Q: The target is the damage-inducible protein DinB from Bacteroidota: MITFIEAFKKELEDEAKETRRMLKQVPTDKNDWAPHPKSMKLGVLAIHLAEIPDMIEIALLKYKWDFAEMEWDPKEFKTSEELLGYFDSSLKNAFNALEKSSDDSLMNEWVMCSGEQICLKTTKWEAVRHAFGQNAHHRAQLGVYLRLLDIPIPGPYGPSADETESMVN

The starting minibinder, our first reference, is: SFQIVLSFLFFAVERAVDDGEDPDTVEDLALDFYVRRYAGKGGSYDDLTDEQREEVEDRKDELVDAYEEKKEERRRQ

Backbone model:
């Protein structure tokens, strides 16, 4: 019987492979583009997707996360290497946190707050599950963005139309 | 980063619906978060420019809309 931590490591490994494939397709000259004025800009979405693995580290290594004490340092990228570097860094953080964790801690309370204001009280388990959901959601959103820009995309659950057209026996 | 906190705030919205919390709580969290983005720690809504206030109101409305949408989903179930 595998542990929940072992299951999370396998899921993260599998999901990171597909997320990296999608991030590799992000153009570096369209960061301000969006499909609608109310939609997230492409550059913002790409950075967010690259940083999602940090949510796993935050959930696992902290009992409480106080964003009133955070310094707001928005990231940017001008090259695909910079974007993938953010992803590789956040991914390393997430795997390191999983290595330090055990199933015994997953039902422990995890709290997000702004100073004395409690924003969210949940379990480490649920916070980690939220990160995986965010990864899948925003990866699919990114795929739609790239399709609207006529950029070939990988298929997350099987070959995309682009991948099928390029297949040769 | 800012987007990571925002992601957890949307999670907080879903929990607020499930717990039956007052929508005013969601508005208060949204205002605190977005005012802090523009005015910094210790700043207030009144310290913002008119453009920044409009942005804060738009971002607050998104979180309140997410609350209302999740509430409607739960009612259909």

A: All structures and binding effects here are computed, not measured.

Q: Do the binder edits Phe2 to Val and Phe11 to His, in its first helix, compromise binding?

A: Yes, the prediction is worse, with no reliable pose. Phe2 lay against the target's Trp72, and Phe11 against its Leu120, Glu126 and His130. Lost hydrophobic cover is a plausible cause, at either position.

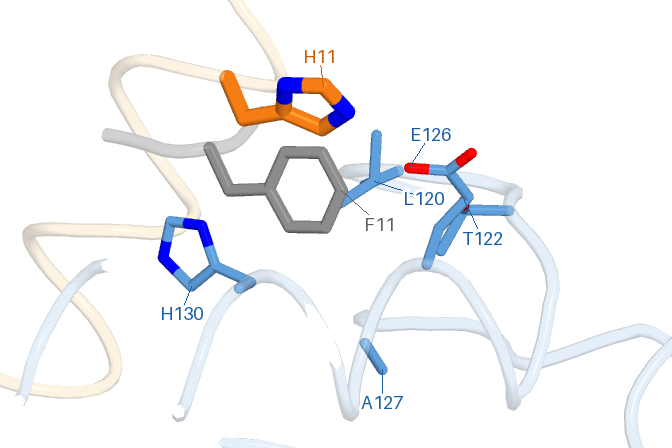
Phe11 to His near the target's Leu120, Glu126 and His130, with the old side chain gray, the new orange and target residues blue. The close-ups each come from a single predicted structure, whose polar contacts are dashed; the discussion ignores those that don't recur across predictions.

Q: With Phe11 to Leu and, in the second helix, Phe33 to Tyr, is binding tightened or loosened?

A: Seemingly neither, in the model. Leu11 keeps the target's Leu120 and His130 but leaves Glu126, while Tyr33 keeps its Phe67 but leaves Trp72. Those lost contacts look dispensable.

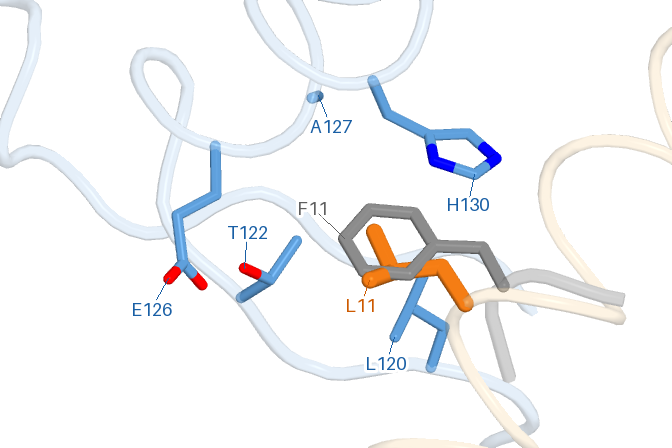
Phe11 to Leu near the target's Leu120, Glu126 and His130.

Q: Do Val5 to Ile and Phe11 to Leu impair binding?

A: No, predicted binding is left intact. Like valine, Ile5 nestles among the target's Trp65, Phe67, Met70 and Trp72, so this greasy patch apparently accepts the extra carbon without rewarding it. Leu11 behaves as before.

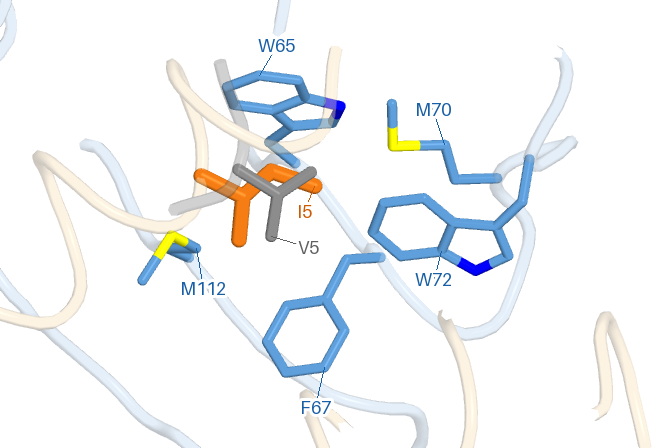
Val5 to Ile among the target's Trp65, Phe67, Met70 and Trp72.

Q: Do Ser1 to Thr, Ser7 to Phe, Arg36 to Trp and Lys41 to Leu compromise binding?

A: Yes, the variant is predicted to be far worse, and its pose is uncertain. Ser1 hydrogen-bonded to the target's Glu51, and Ser7 to its His130 and Gln134; Arg36 and, faintly, Lys41 met its Ala68. A phenyl ring could crowd Ser7's polar site, but no edit is isolated.

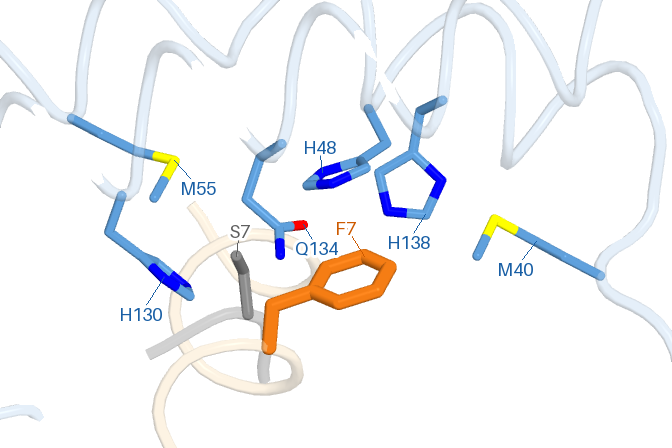
Ser7 to Phe near the target's His48, His130 and Gln134.

Q: With Arg15 to Asn and Arg36 to Gln, is binding tightened or loosened?

A: Loosened, by the look of the prediction, which finds no convincing pose. From the first helix, Arg15 lay along the target's Leu120, hydrogen-bonded to its Thr122 and Lys121 backbone, and formed a salt bridge with its Glu126. Short, neutral asparagine probably cannot substitute, though Gln36 may contribute.

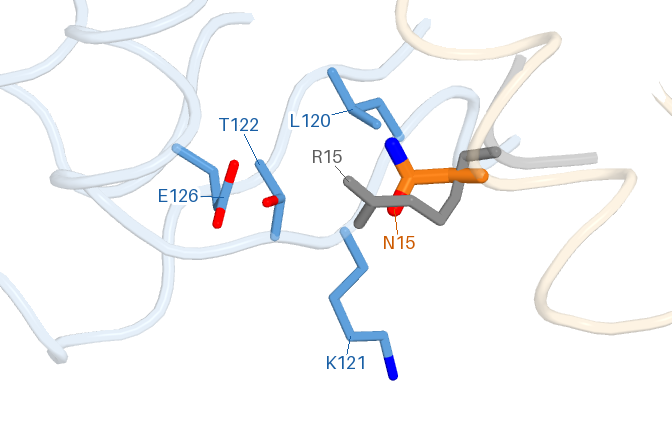
Arg15 to Asn near the target's Leu120, Lys121, Thr122 and Glu126.

Q: Does Phe33 to Leu impair binding?

A: No, modelled binding holds. Leucine still reaches the target's Phe67 and Trp72, suggesting that a ring is unnecessary here.

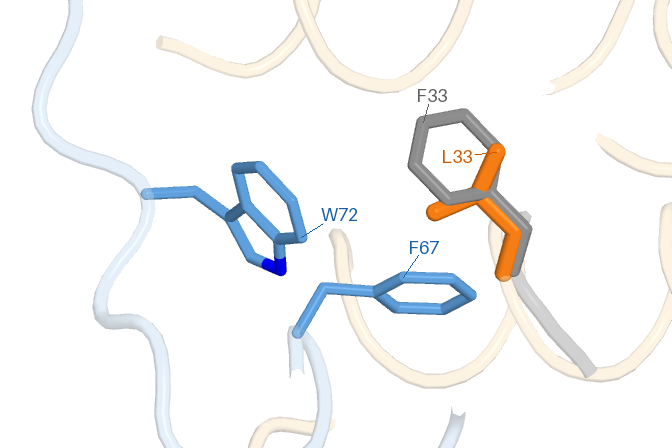
Phe33 to Leu beside the target's Phe67 and Trp72.

Q: Does Phe11 to Asn compromise binding?

A: Yes, it is predicted to, and no dependable pose emerges. Since leucine was tolerated and the histidine variant suffered, position 11 probably needs a nonpolar side chain against the target's Leu120.

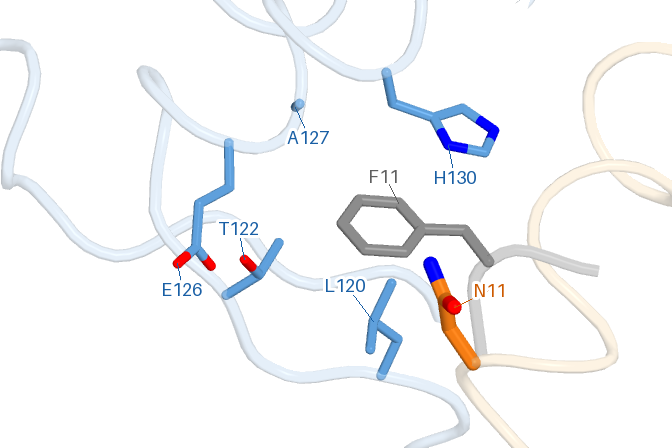
Phe11 to Asn near the target's Leu120, Glu126 and His130.

Q: With Phe8 to Leu, is binding tightened or loosened?

A: Apparently neither, as computed. This first-helix residue loses the target's Ala127 but stays among its Met55, Trp65, Trp110, Met112 and His130. Leucine seems to fill enough of that largely hydrophobic pocket.

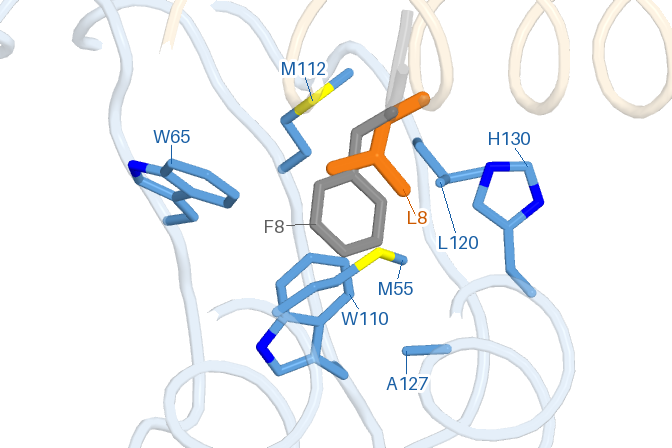
Phe8 to Leu among the target's Met55, Trp65, Trp110 and Met112.

Q: Do Gln3 to Tyr, Phe11 to Leu, Thr25 to Ile and Arg37 to Tyr impair binding?

A: No, they improve predicted binding, and this variant becomes the reference. Tyr3 keeps the target's Val44 and His48 and adds Met40, while Leu11 holds only its Leu120. On the binder's second helix, position 25 still makes no steady contact, and Tyr37 newly grazes the target's Trp72. The tyrosines' broad rings may help, but the credit is shared.

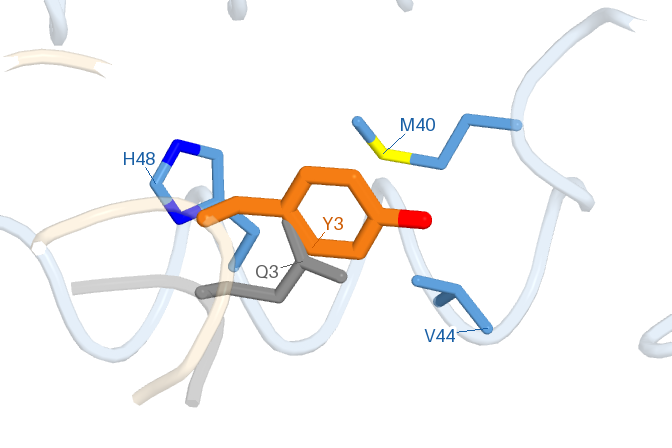
Gln3 to Tyr beside the target's Met40, Val44 and His48.

Q: Do Ser1 to His, Ile4 to Phe, Arg15 to Met and Arg36 to Phe compromise binding?

A: Yes, the model ranks them below the reference. His1 trades the hydrogen bond to the target's Glu51 for contact with Trp65. Phe4 adds the target's His48 and Ile52, Met15 keeps its Leu120, and Phe36 only brushes its Phe67 loop. The binder's Asp32 also loses a hydrogen bond to the target's Ser114. Added bulk may not repay the lost polar bonds.

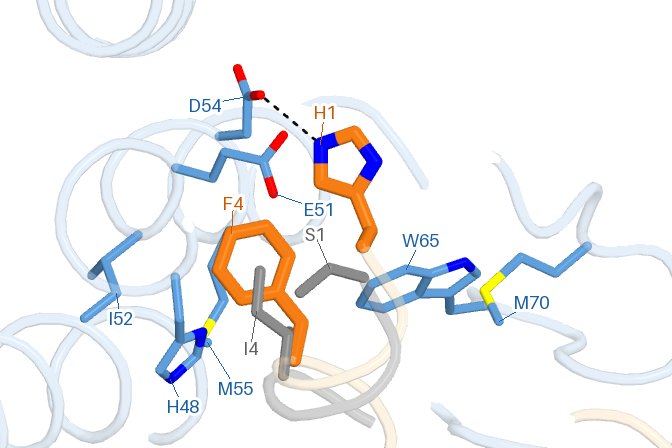
Ile4 to Phe and Ser1 to His near the target's His48, Glu51, Met55 and Trp65.

Q: With Tyr3 to Ser and Ile4 to Tyr, is binding tightened or loosened?

A: Loosened, going by the prediction. Ser3 hydrogen-bonds to the target's His48 and Glu51 but gives up Met40 and Val44. Tyr4 leaves the target's Glu51 for Asp54 and Ile58, keeping Met55 and Trp65. Both variants with a ring at position 4 fare worse, though neither isolates it.

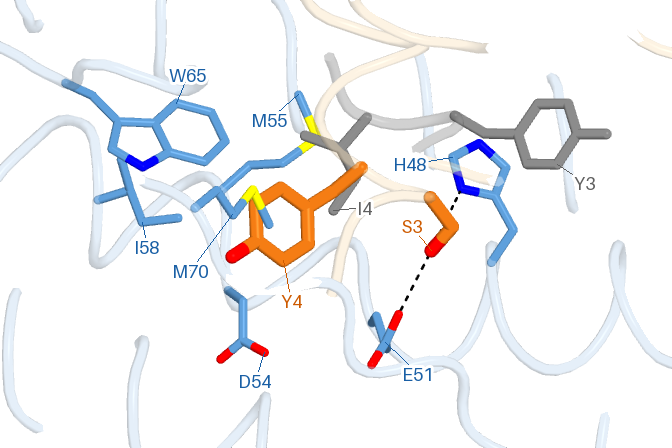
Ile4 to Tyr and Tyr3 to Ser near the target's His48, Glu51, Asp54 and Ile58.

Q: Does Ser7 to Asn impair binding?

A: Yes, computed binding is impaired. The side chain's hydrogen bond to the target's His130 gives way to bonds with His48 and Gln134. The contacts hardly explain the loss; given the phenylalanine variant, the site may favor something small.

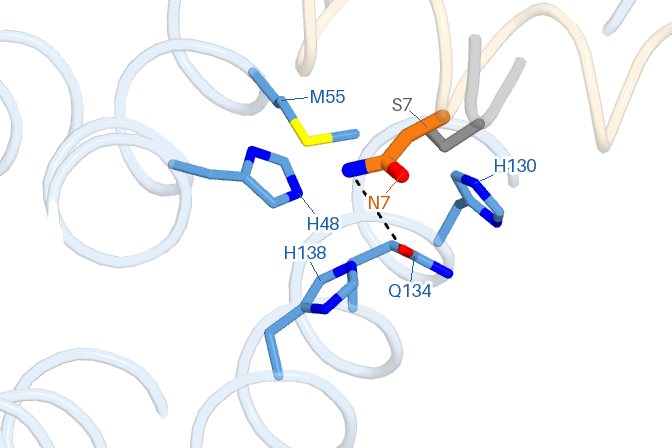
Ser7 to Asn among the target's His48, His130 and Gln134.

Q: Does Leu29 to Ser compromise binding?

A: No, it is a predicted improvement and the new reference. Either residue, on the second helix, touches the target's Cys119. Elsewhere, Val5 shifts from the target's Trp72 to Met112, and Ser7 swaps a hydrogen bond from its His130 to His48. Less bulk may let the binder settle differently, but the local contact explains nothing.

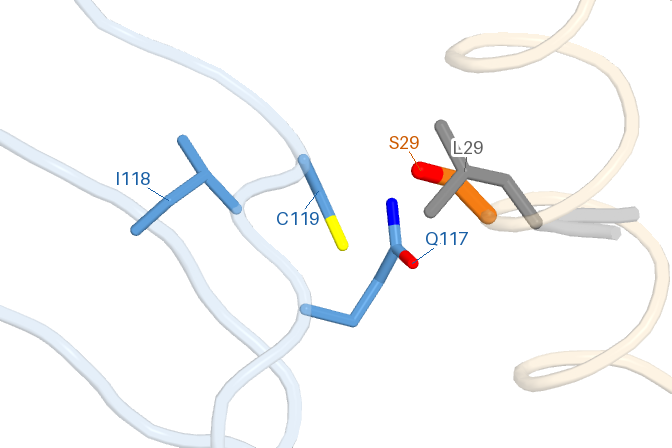
Leu29 to Ser beside the target's Gln117, Ile118 and Cys119.

Q: With Asp28 to Ser, is binding tightened or loosened?

A: Neither, the model suggests, so Asp28 stays. Both residues merely skim the target's Gln117, and charge seems unimportant at this edge.

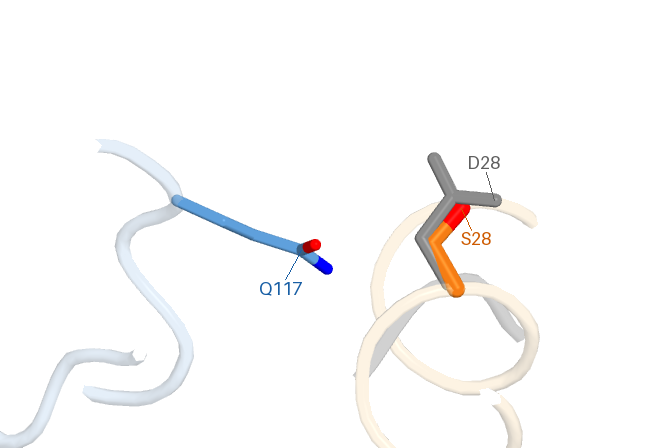
Asp28 to Ser near the target's Gln117.

Q: Do Arg15 to Lys and Arg36 to Gln impair binding?

A: No, predicted binding improves, and both edits join the reference. Lys15 preserves arginine's contact with the target's Leu120 and its salt bridge to Glu126. Gln36 stays against the target's Phe67 and Ala68, exchanging a hydrogen bond to Ser114 for one to the Phe67 backbone. Neither edit is isolated, but Gln36's presence here points to Asn15 as the likelier cause of the earlier setback.

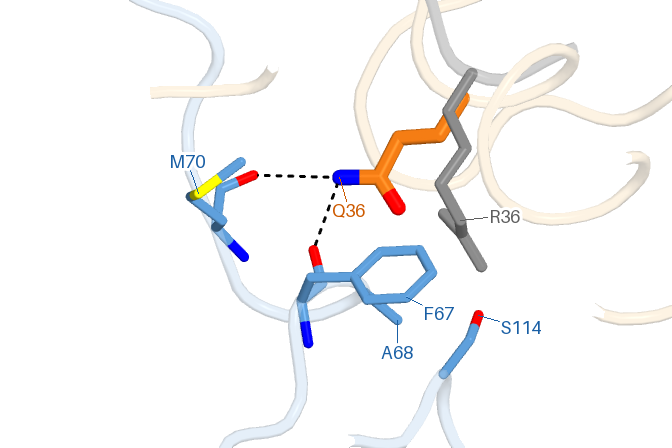
Arg36 to Gln near the target's Phe67, Ala68 and Ser114.

Q: Do Tyr3 to Gln, Ser29 to Ala, Gln36 to Asn and Tyr37 to Arg compromise binding?

A: Yes, the prediction is worse. Gln3 still meets the target's Val44 and His48, adding Met40, and Ala29 keeps its Cys119. Asn36, perhaps too short, loses the bond to the target's Phe67 backbone, and Arg37 only grazes the Trp72 that tyrosine rested against. The blame cannot be divided.

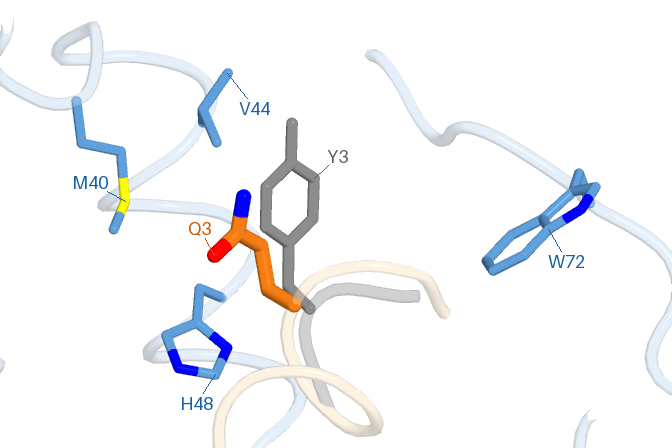
Tyr3 to Gln near the target's Met40, Val44 and His48.

Q: Which design is best overall?

A: The reference carrying Tyr3, Leu11, Lys15, Ile25, Ser29, Gln36 and Tyr37, predicted to bind far better than the start and with a confidently modelled interface: SFYIVLSFLFLAVEKAVDDGEDPDIVEDSALDFYVQYYAGKGGSYDDLTDEQREEVEDRKDELVDAYEEKKEERRRQ

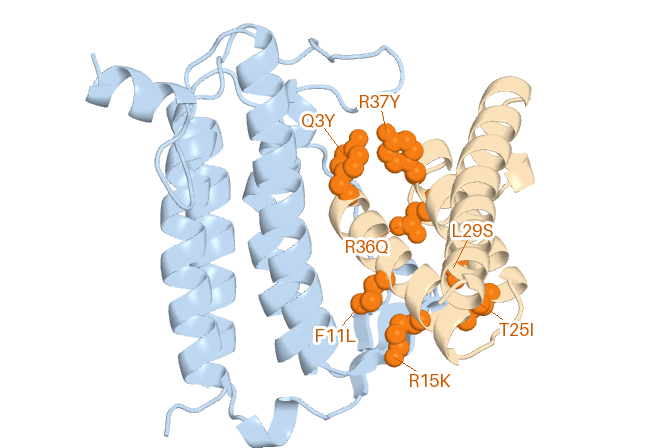
The final complex, with the target pale blue, the binder pale orange and side chains that differ from the start as orange spheres.

Q: What does this target want from a binder?

A: The predictions favor a hydrophobic face on the first helix. Ile4, Val5 and Phe8 cover the target's Met55, Trp65 and Met112, and Leu11 covers its Leu120; isoleucine also serves at 5, leucine at 8 and phenylalanine at 11. Around that core, they favor Ser1 for the target's Glu51, a small Ser7 by its His48 and Gln134, and a long, positive residue at 15 for its Glu126.

On the second helix, they favor serine over leucine at 29, and phenylalanine, leucine or tyrosine at 33 against the target's Phe67. Gln36 and the tyrosines at 3 and 37 appear useful, though only in combined edits. The predictions discourage polar residues at 11, enlarging position 7 and, less certainly, rings at 4 or neutral residues at 15.